# Shaping a nanobody against MXAN_1931

The starting design is a nanobody modelled against a strand and neighbouring helices of MXAN_1931, a nucleoid-associated protein from Myxococcus xanthus.

Target sequence: MPGVDLNYFIRQANKLTEKIEERKQQLAEESVEAKAGDGRVTVVANGIQEIRSIKIDKEAIDPNDTSMLEDLITAAVNAALASSRQHMQRELAKISGGVKIPGIT

Starting design: EVQLVESGGRLVRTGGSLRLSCAASGFTVDDLAMGWFRQAPGKEREVVAAIARGIDRTWHADSVKGRFTISRDNAKNTVYLQMNSLKPEDTAVYYCAAAEWFSRYESLYLYWGQGTQVTVSS

Predicted structure:
């Protein structure tokens, strides 16, 4: 069964790769937001771990001490990226049946 | 526990206007992405508009862009679809739906209303 099994396996892997790439293109258009500091910093990320926007309320800005704002931005960015990563992992697992493919999933 | 109830669907003339309402209970409408979908007789259900959770980011299908506007009223816990310049092809059952992610893909929407009928006469 050597040659036929290999060709079948390669064909199935190619089909799976195509479905995964299609879903990743859709994920780029999906988004979620994360907030820090009672909404004073809002970050939006898409489903492929790209930050799409950061909104900072003027009330969060202290020109004499920027460390609080930097902490809020860091928290909101990390939360948004974590949500994006988890969403991609869940959505690609639906396609792969839970099997991870190195370099793709 | 989570419920979405659409209302406002009725018969209107071509060129007319109509506002659909989606009253939510069991969650705050600002905490989920919300969408309007429609299903015409003999057709698959399609996305019409969506609004992101927590922010005023919206998306509208090309077929309704410039005519339909999705909006949110947090005080009334209600999502609206303002429909202007209605055409006979807008005739459909309209559904309100909610998802954790802002998306135009129906499969991500977890909660659905029962639908409200809109009929546009020529």
């Amino acid at each position: 069964m050597p040659g036929v099994d290999l060709n079948y396996f390669i064909r199935q892997a190619n089909k799976l790769t195509e479905k995964i790439e299609e879903r990743k293109q859709q994920l780029a258009e999906e988004s979620v937001e994360a907030k820090a500091g009672d909404g004073r910093v809002t970050v939006v990320a898409n489903g492929i771990q790209e930050i799409r926007s950061i909104k900072i309320d003027k009330e969060a800005i202290d020109p004499n001490d920027t460390s609080m704002l930097e902490d809020l931005i860091t928290a909101a960015v990390n939360a948004a990226l974590a949500s994006s990563r988890q969403h991609m992992q869940r959505e690609l697992a639906k396609i792969s049946g839970g099997v991870k493919i190195p370099g793709i999933t | 526990e989570v419920q979405l109830v659409e209302s406002g669907g009725r018969l209107v003339r071509t060129g007319g206007s109509l506002r659909l309402s989606c009253a939510a209970s069991g969650f705050t409408v600002d905490d989920l992405a919300m969408g309007w979908f429609r299903q015409a007789p003999g057709k698959e259900r399609e996305v019409v508009a969506a609004i992101a959770r927590g922010i005023d980011r919206t998306w509208h299908a090309d077929s309704v862009k410039g005519r339909f506007t999705i909006s949110r009223d947090n005080a009334k816990n209600t999502v609206y679809l303002q429909m202007n310049s209605l055409k006979p092809e807008d005739t459909a059952v309209y559904y309100c739906a909610a998802a954790e992610w802002f998306s135009r893909y129906e499969s991500l929407y977890l909660y659905w209303g029962q639908g409200t009928q809109v009929t546009v006469s020529s």

All structures and binding effects here are computed predictions, not measurements. Numbering is sequential along each chain, with no antibody scheme.

The binder's CDR3 loop supplies most of the interface. Its Trp101 nestles among target Glu30, Ser31, Val32, Asn46, Gly47, Ser83, Ser84 and His87, and its Phe102 hydrogen-bonds to target Ser31, backbone to backbone. Binder Ser103 bonds to target Glu30, Arg104 pairs with target Glu29, and Leu108 rests on target His87. From CDR2, Arg57 also bonds to target Ser31.

Each candidate mutates the working design, the best binder so far.

## Ser54, Arg100 and Tyr102

The binder receives serine in place of Gly54, arginine in place of Glu100 and tyrosine in place of Phe102. Its predicted grip loosens greatly. Gly54 and Glu100 originally only graze the target, and the candidate has no reliable pose to show which mutation is responsible.

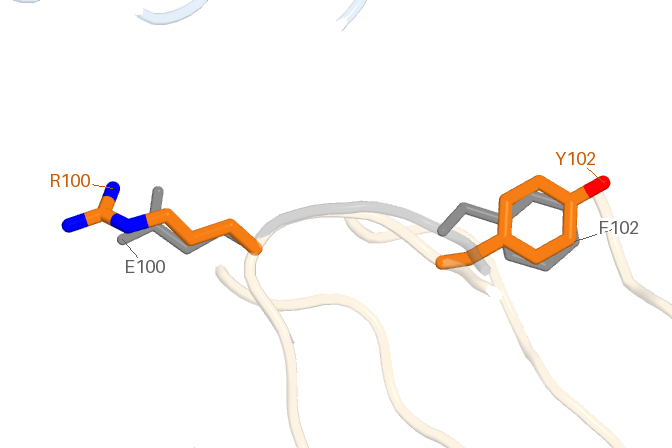
Arg100 and Tyr102 with the old binder overlaid on the new pose; old side chains are gray, new ones orange and target residues, wherever drawn, blue. Each close-up shows one of several predicted models, with close polar atoms joined by dashes; the discussion ignores those that don't recur across predictions.

## Tyr102 and Asp105

With tyrosine in place of Phe102 and aspartate in place of Tyr105, modelled engagement is comparable to the working design's. Position 102 keeps its backbone bond. Position 105 trades packing against target Gln26 and Glu30 for a salt bridge to target Arg23, and binder Asp31 pairs with target Lys35. Repulsion between Asp105 and target Glu30 and Glu91 may offset these gains.

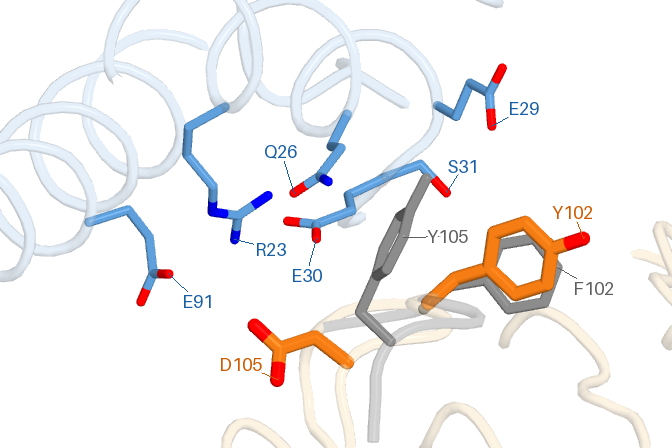
Asp105 and Tyr102 with target Arg23, Gln26, Glu30, Ser31 and Glu91.

## Ser30, Tyr102 and Asp110

Serine in place of Asp30, tyrosine in place of Phe102 and aspartate in place of Leu110 are together predicted to be binding-neutral. Binder positions 30 and 110 have no lasting contact before or after. Tyr102 adds packing against target Ser31, while Trp101 loses touch with target Ser83.

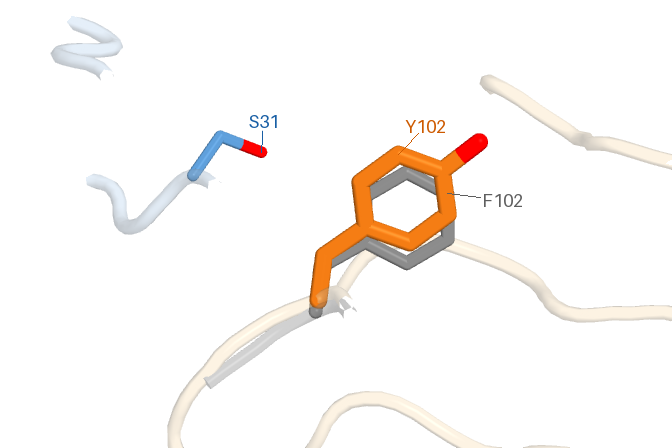
Tyr102 with target Ser31.

## Gly55, Tyr102 and Asp105

Glycine in place of Ile55, tyrosine in place of Phe102 and aspartate in place of Tyr105 are a large predicted setback. No dependable pose emerges. The last two mutations are neutral as a pair, which implicates glycine. Ile55 only brushes target Thr42 and Val44, so it may also serve to steady CDR2.

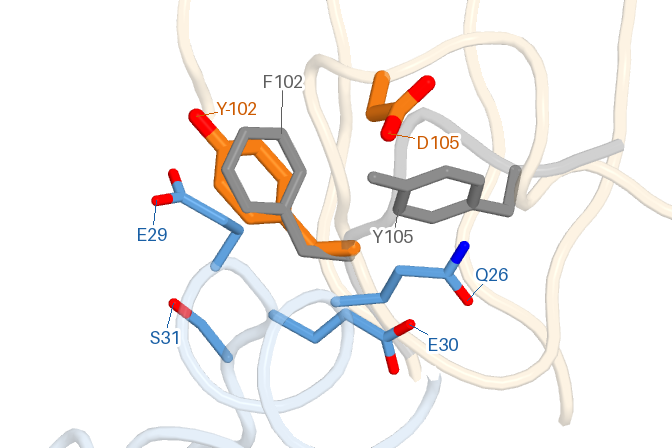
Tyr102 and Asp105 with target Gln26, Glu29, Glu30 and Ser31.

## Arg100

The binder takes arginine in place of Glu100 alone, and its computed grip loosens sharply. The pose becomes uncertain, which the glutamate's faint contact with target Val32 does not explain. This mutation could account for the first candidate's result.

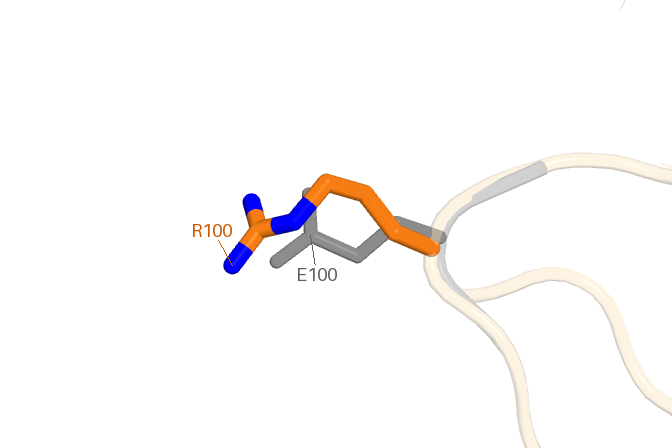
Arg100, with the old binder overlaid on the new pose.

## Ala53 and Lys104

With alanine in place of Arg53 and lysine in place of Arg104, predicted engagement improves. Ala53 settles against target Glu33, which the arginine only skims. The binder's Gly54 backbone now bonds to that glutamate, and its Asp31 pairs with target Lys35 despite nearing Glu33's like charge. Position 104 loses its salt bridge to target Glu29.

A smaller residue at 53 plausibly lets CDR2 approach the strand, though neither mutation is tested alone. Both enter the working design.

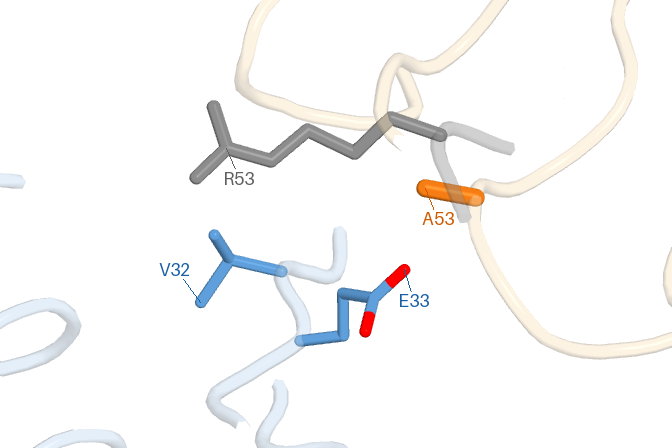
Ala53 with target Val32 and Glu33.

## Arg100 and Tyr102

Arginine in place of Glu100, with tyrosine in place of Phe102, is a loss for predicted binding. Position 102 keeps its contacts. Arg100 bonds to target Ser83 but approaches target Arg90, and the binder loses contacts with target Glu33, Lys35 and Val44. Charge repulsion may be why every candidate with this arginine suffers.

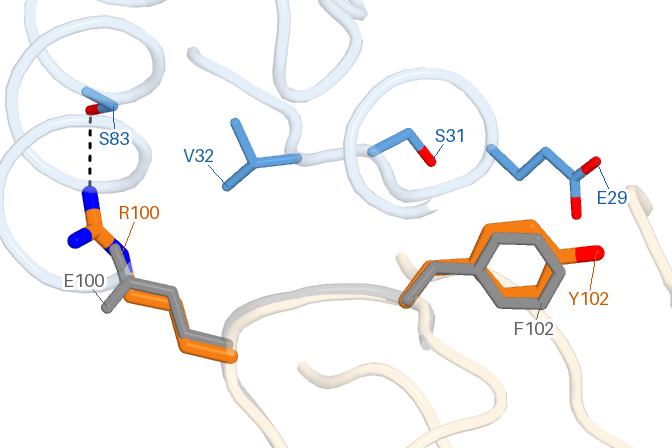
Arg100 and Tyr102 with target Glu29, Ser31, Val32 and Ser83.

## Ser54, Tyr102 and Asp105

Serine in place of Gly54, tyrosine in place of Phe102 and aspartate in place of Tyr105 are a predicted improvement. Ser54 keeps the backbone bond to target Glu33 and adds a bond through its hydroxyl. Position 105 exchanges target Gln26 for a salt bridge to target Arg23, and binder Glu100 closes on target Val32.

The earlier neutrality of Tyr102 with Asp105 suggests that serine matters, but that comparison uses a different background. All three are carried forward.

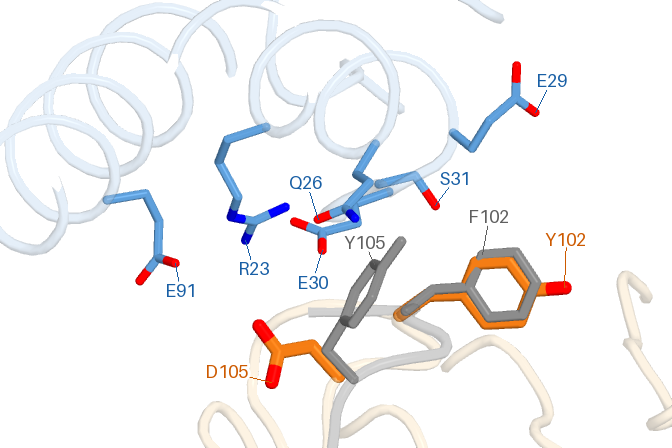
Asp105 and Tyr102 with target Arg23, Gln26, Glu30, Ser31 and Glu91.

## Gln31

The binder is altered by glutamine in place of Asp31, and its modelled grip tightens. The salt bridge to target Lys35 disappears, and glutamine finds no stable partner. However, binder Ser54 now bonds to that lysine, and the Ala53 backbone to target Glu33. Giving up the charge pair may let CDR2 fit better. Gln31 joins the working design.

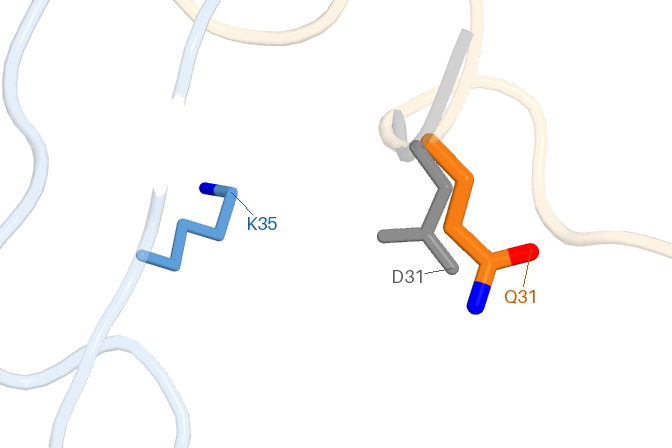
Gln31 with target Lys35.

## Gly55

With glycine in place of Ile55, computed engagement is reduced. The position loses its backbone bond to target Glu33 and its packing against target Glu33 and Val44. Binder Ala53, Ser54 and Arg57 also lose hydrogen bonds, again suggesting that the branched side chain supports the loop.

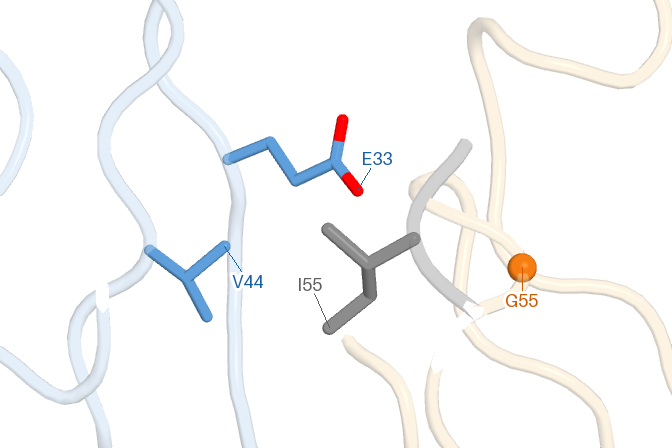
Gly55 with target Glu33 and Val44.

## Glu105

Glutamate in place of Asp105 is expected to be binding-neutral. The longer acid only grazes target Arg23 and Glu30, and binder Arg57 loses its pairing with target Glu29. The salt bridge to Arg23 thus seems dispensable, perhaps because nearby target acids offset its value. Aspartate stays.

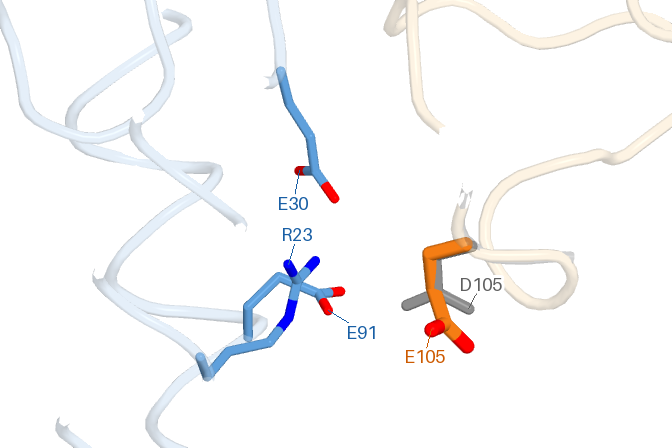
Glu105 with target Arg23, Glu30 and Glu91.

## Asn101, Trp105 and Glu108

Asparagine in place of Trp101, tryptophan in place of Asp105 and glutamate in place of Leu108 are a severe predicted setback. The binder cannot be placed reliably. Losing Trp101's broadly packed ring is a plausible cause, but the contacts of Asp105 with target Arg23 and Leu108 with target His87 are also at stake.

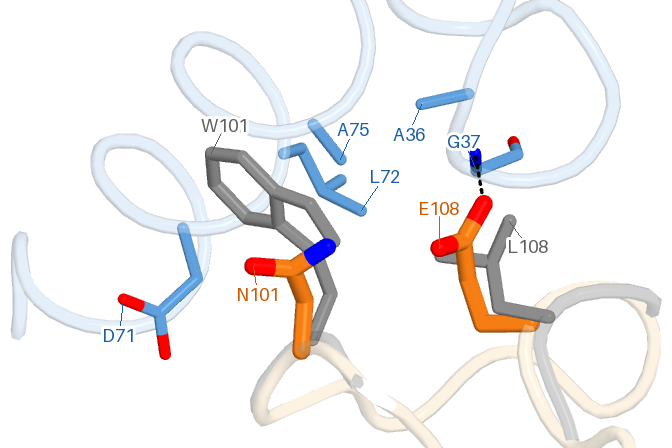
Asn101 and Glu108 with target Ala36, Asp71, Leu72 and Ala75, the old binder overlaid on the new pose.

## Ser52 and Pro105

The binder receives serine in place of Ala52 and proline in place of Asp105. Its predicted grip loosens. Ser52, like alanine, scarcely reaches target Glu33, while proline cannot form the salt bridge to target Arg23. CDR2 also loses bonds to target Glu33 and Lys35. Either mutation could be responsible.

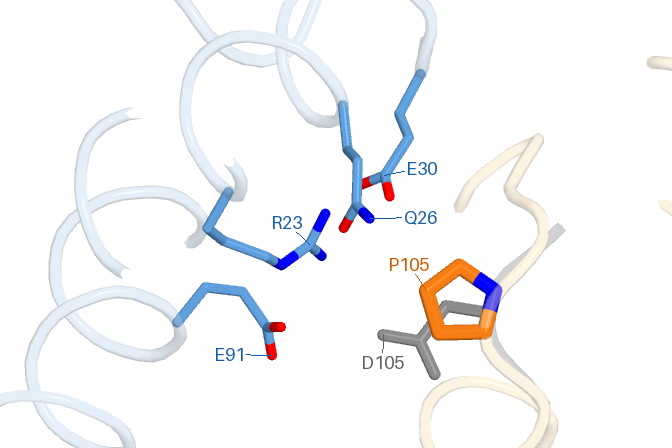
Pro105 with target Arg23, Gln26, Glu30 and Glu91.

## Phe105

With phenylalanine in place of Asp105, modelled engagement falls. Packing against target Arg23 and Gln26 replaces the salt bridge. Binder Glu100 gains a bond to target Ser83, but Arg57 loses its pairing with target Glu29. Since tyrosine and both acids are tolerated, this charged patch may prefer a side chain with a polar group.

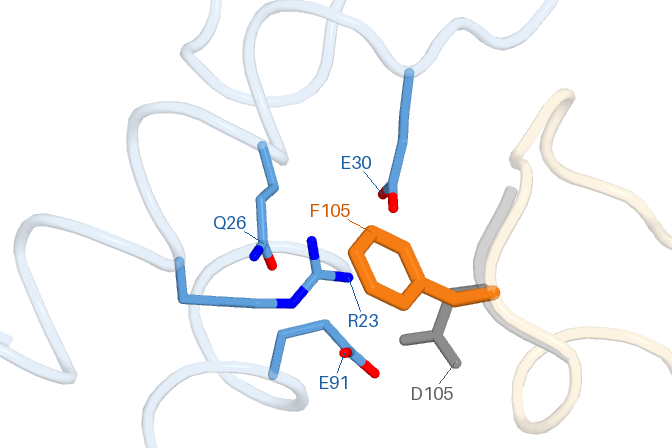
Phe105 with target Arg23, Gln26, Glu30 and Glu91.

## His54, Leu101 and Tyr108

Histidine in place of Ser54, leucine in place of Trp101 and tyrosine in place of Leu108 are a large loss for computed binding. No trustworthy pose remains. Leucine may fill the tryptophan's site poorly, but serine's hydrogen bonds and the packing against target His87 could suffer too.

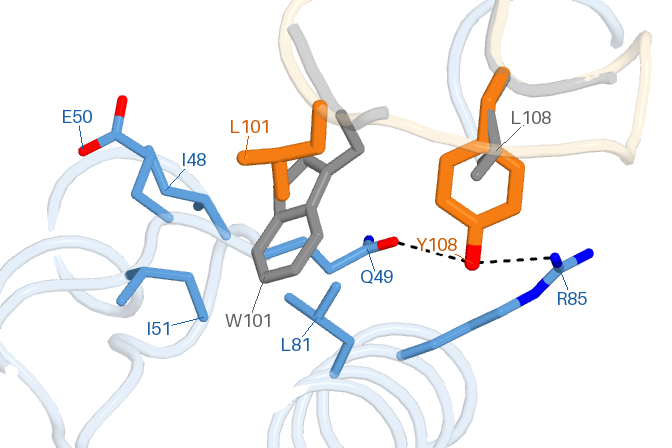
Leu101 and Tyr108 with target Ile48, Gln49, Ile51, Leu81 and Arg85, the old binder overlaid on the new pose.

## Met52 and His53

Methionine in place of Ala52, with histidine in place of Ala53, is predicted to be a wash. Methionine spreads over target Ser31, Val32, Glu33 and Val44, and histidine packs alongside. Position 53 loses its backbone bond to target Glu33, and binder Arg57 releases target Glu29. New packing apparently just balances lost polar contacts, and the alanines stay.

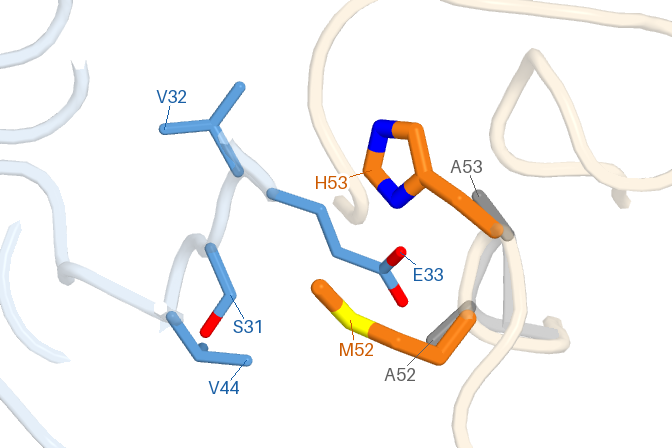
Met52 and His53 with target Ser31, Val32, Glu33 and Val44.

## Arg54

The binder takes arginine in place of Ser54, and its computed grip loosens greatly. Arginine forms a salt bridge with target Glu33 but brings positive charge beside target Lys35. Serine's hydrogen bonds vanish, as do the backbone bonds from binder Ala53 and Ile55 to Glu33. The charge pair seems a poor substitute for that close network.

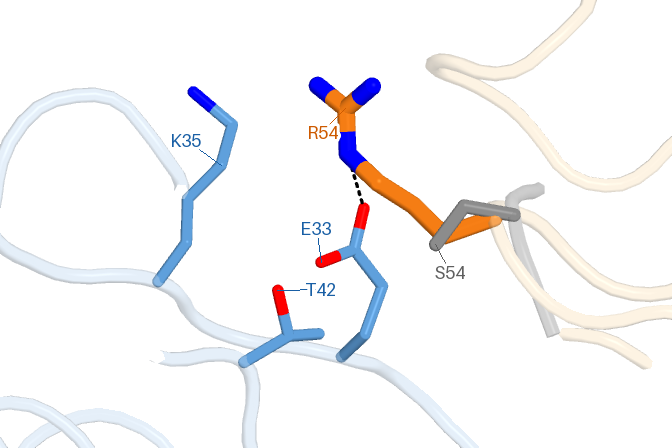
Arg54 with target Glu33, Lys35 and Thr42.

## Asn52, Lys54 and Leu100

With asparagine in place of Ala52, lysine in place of Ser54 and leucine in place of Glu100, predicted engagement drops steeply. The pose is too uncertain to interpret. Lysine may disrupt CDR2's bonds as arginine does, but its effect is not isolated.

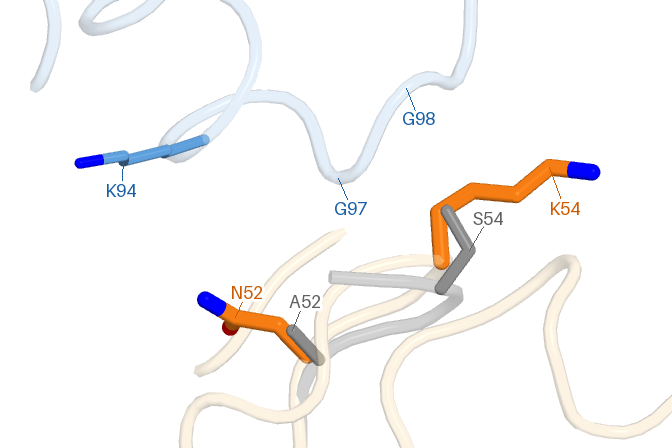
Lys54 and Asn52 with target Lys94, Gly97 and Gly98, the old binder overlaid on the new pose.

## The resulting design

The best design carries Gln31, Ala53, Ser54, Tyr102, Lys104 and Asp105. It is predicted to bind far better than the start, with a confidently modelled interface.

Final sequence: EVQLVESGGRLVRTGGSLRLSCAASGFTVDQLAMGWFRQAPGKEREVVAAIAASIDRTWHADSVKGRFTISRDNAKNTVYLQMNSLKPEDTAVYYCAAAEWYSKDESLYLYWGQGTQVTVSS

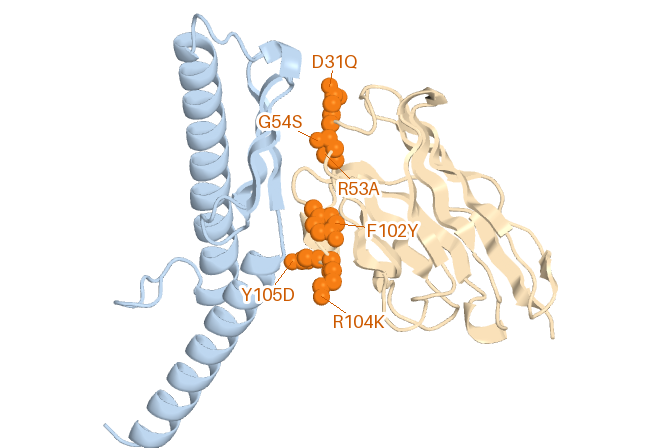
The final complex, target pale blue and binder pale orange, with side chains that differ from the start as orange spheres.

## What this target wants

The predictions favor a binder that follows the target's Ser31 to Lys35 stretch with both CDR3 and CDR2. In CDR3, that means keeping the large aromatic Trp101, supported by polar Ser103 and nonpolar Leu108. Position 102 bonds through its backbone and accepts phenylalanine or tyrosine, while 105 appears to suit an acid or tyrosine.

In CDR2, they favor alanine at 53, a small hydrogen-bonding serine at 54 for target Glu33 and Lys35, and isoleucine at 55 against target Val44, with Arg57 reaching target Glu29 and Ser31. Methionine and histidine at 52 and 53 are tolerated without benefit. At binder position 31, neutral glutamine is preferred to aspartate.

They disfavor arginine at 54 or 100, glycine at 55 and phenylalanine at 105. Replacing Trp101 also looks risky, although it is only tested alongside other mutations. Overall, the predictions favor preserving the hydrogen bonds along the target strand over adding a salt bridge.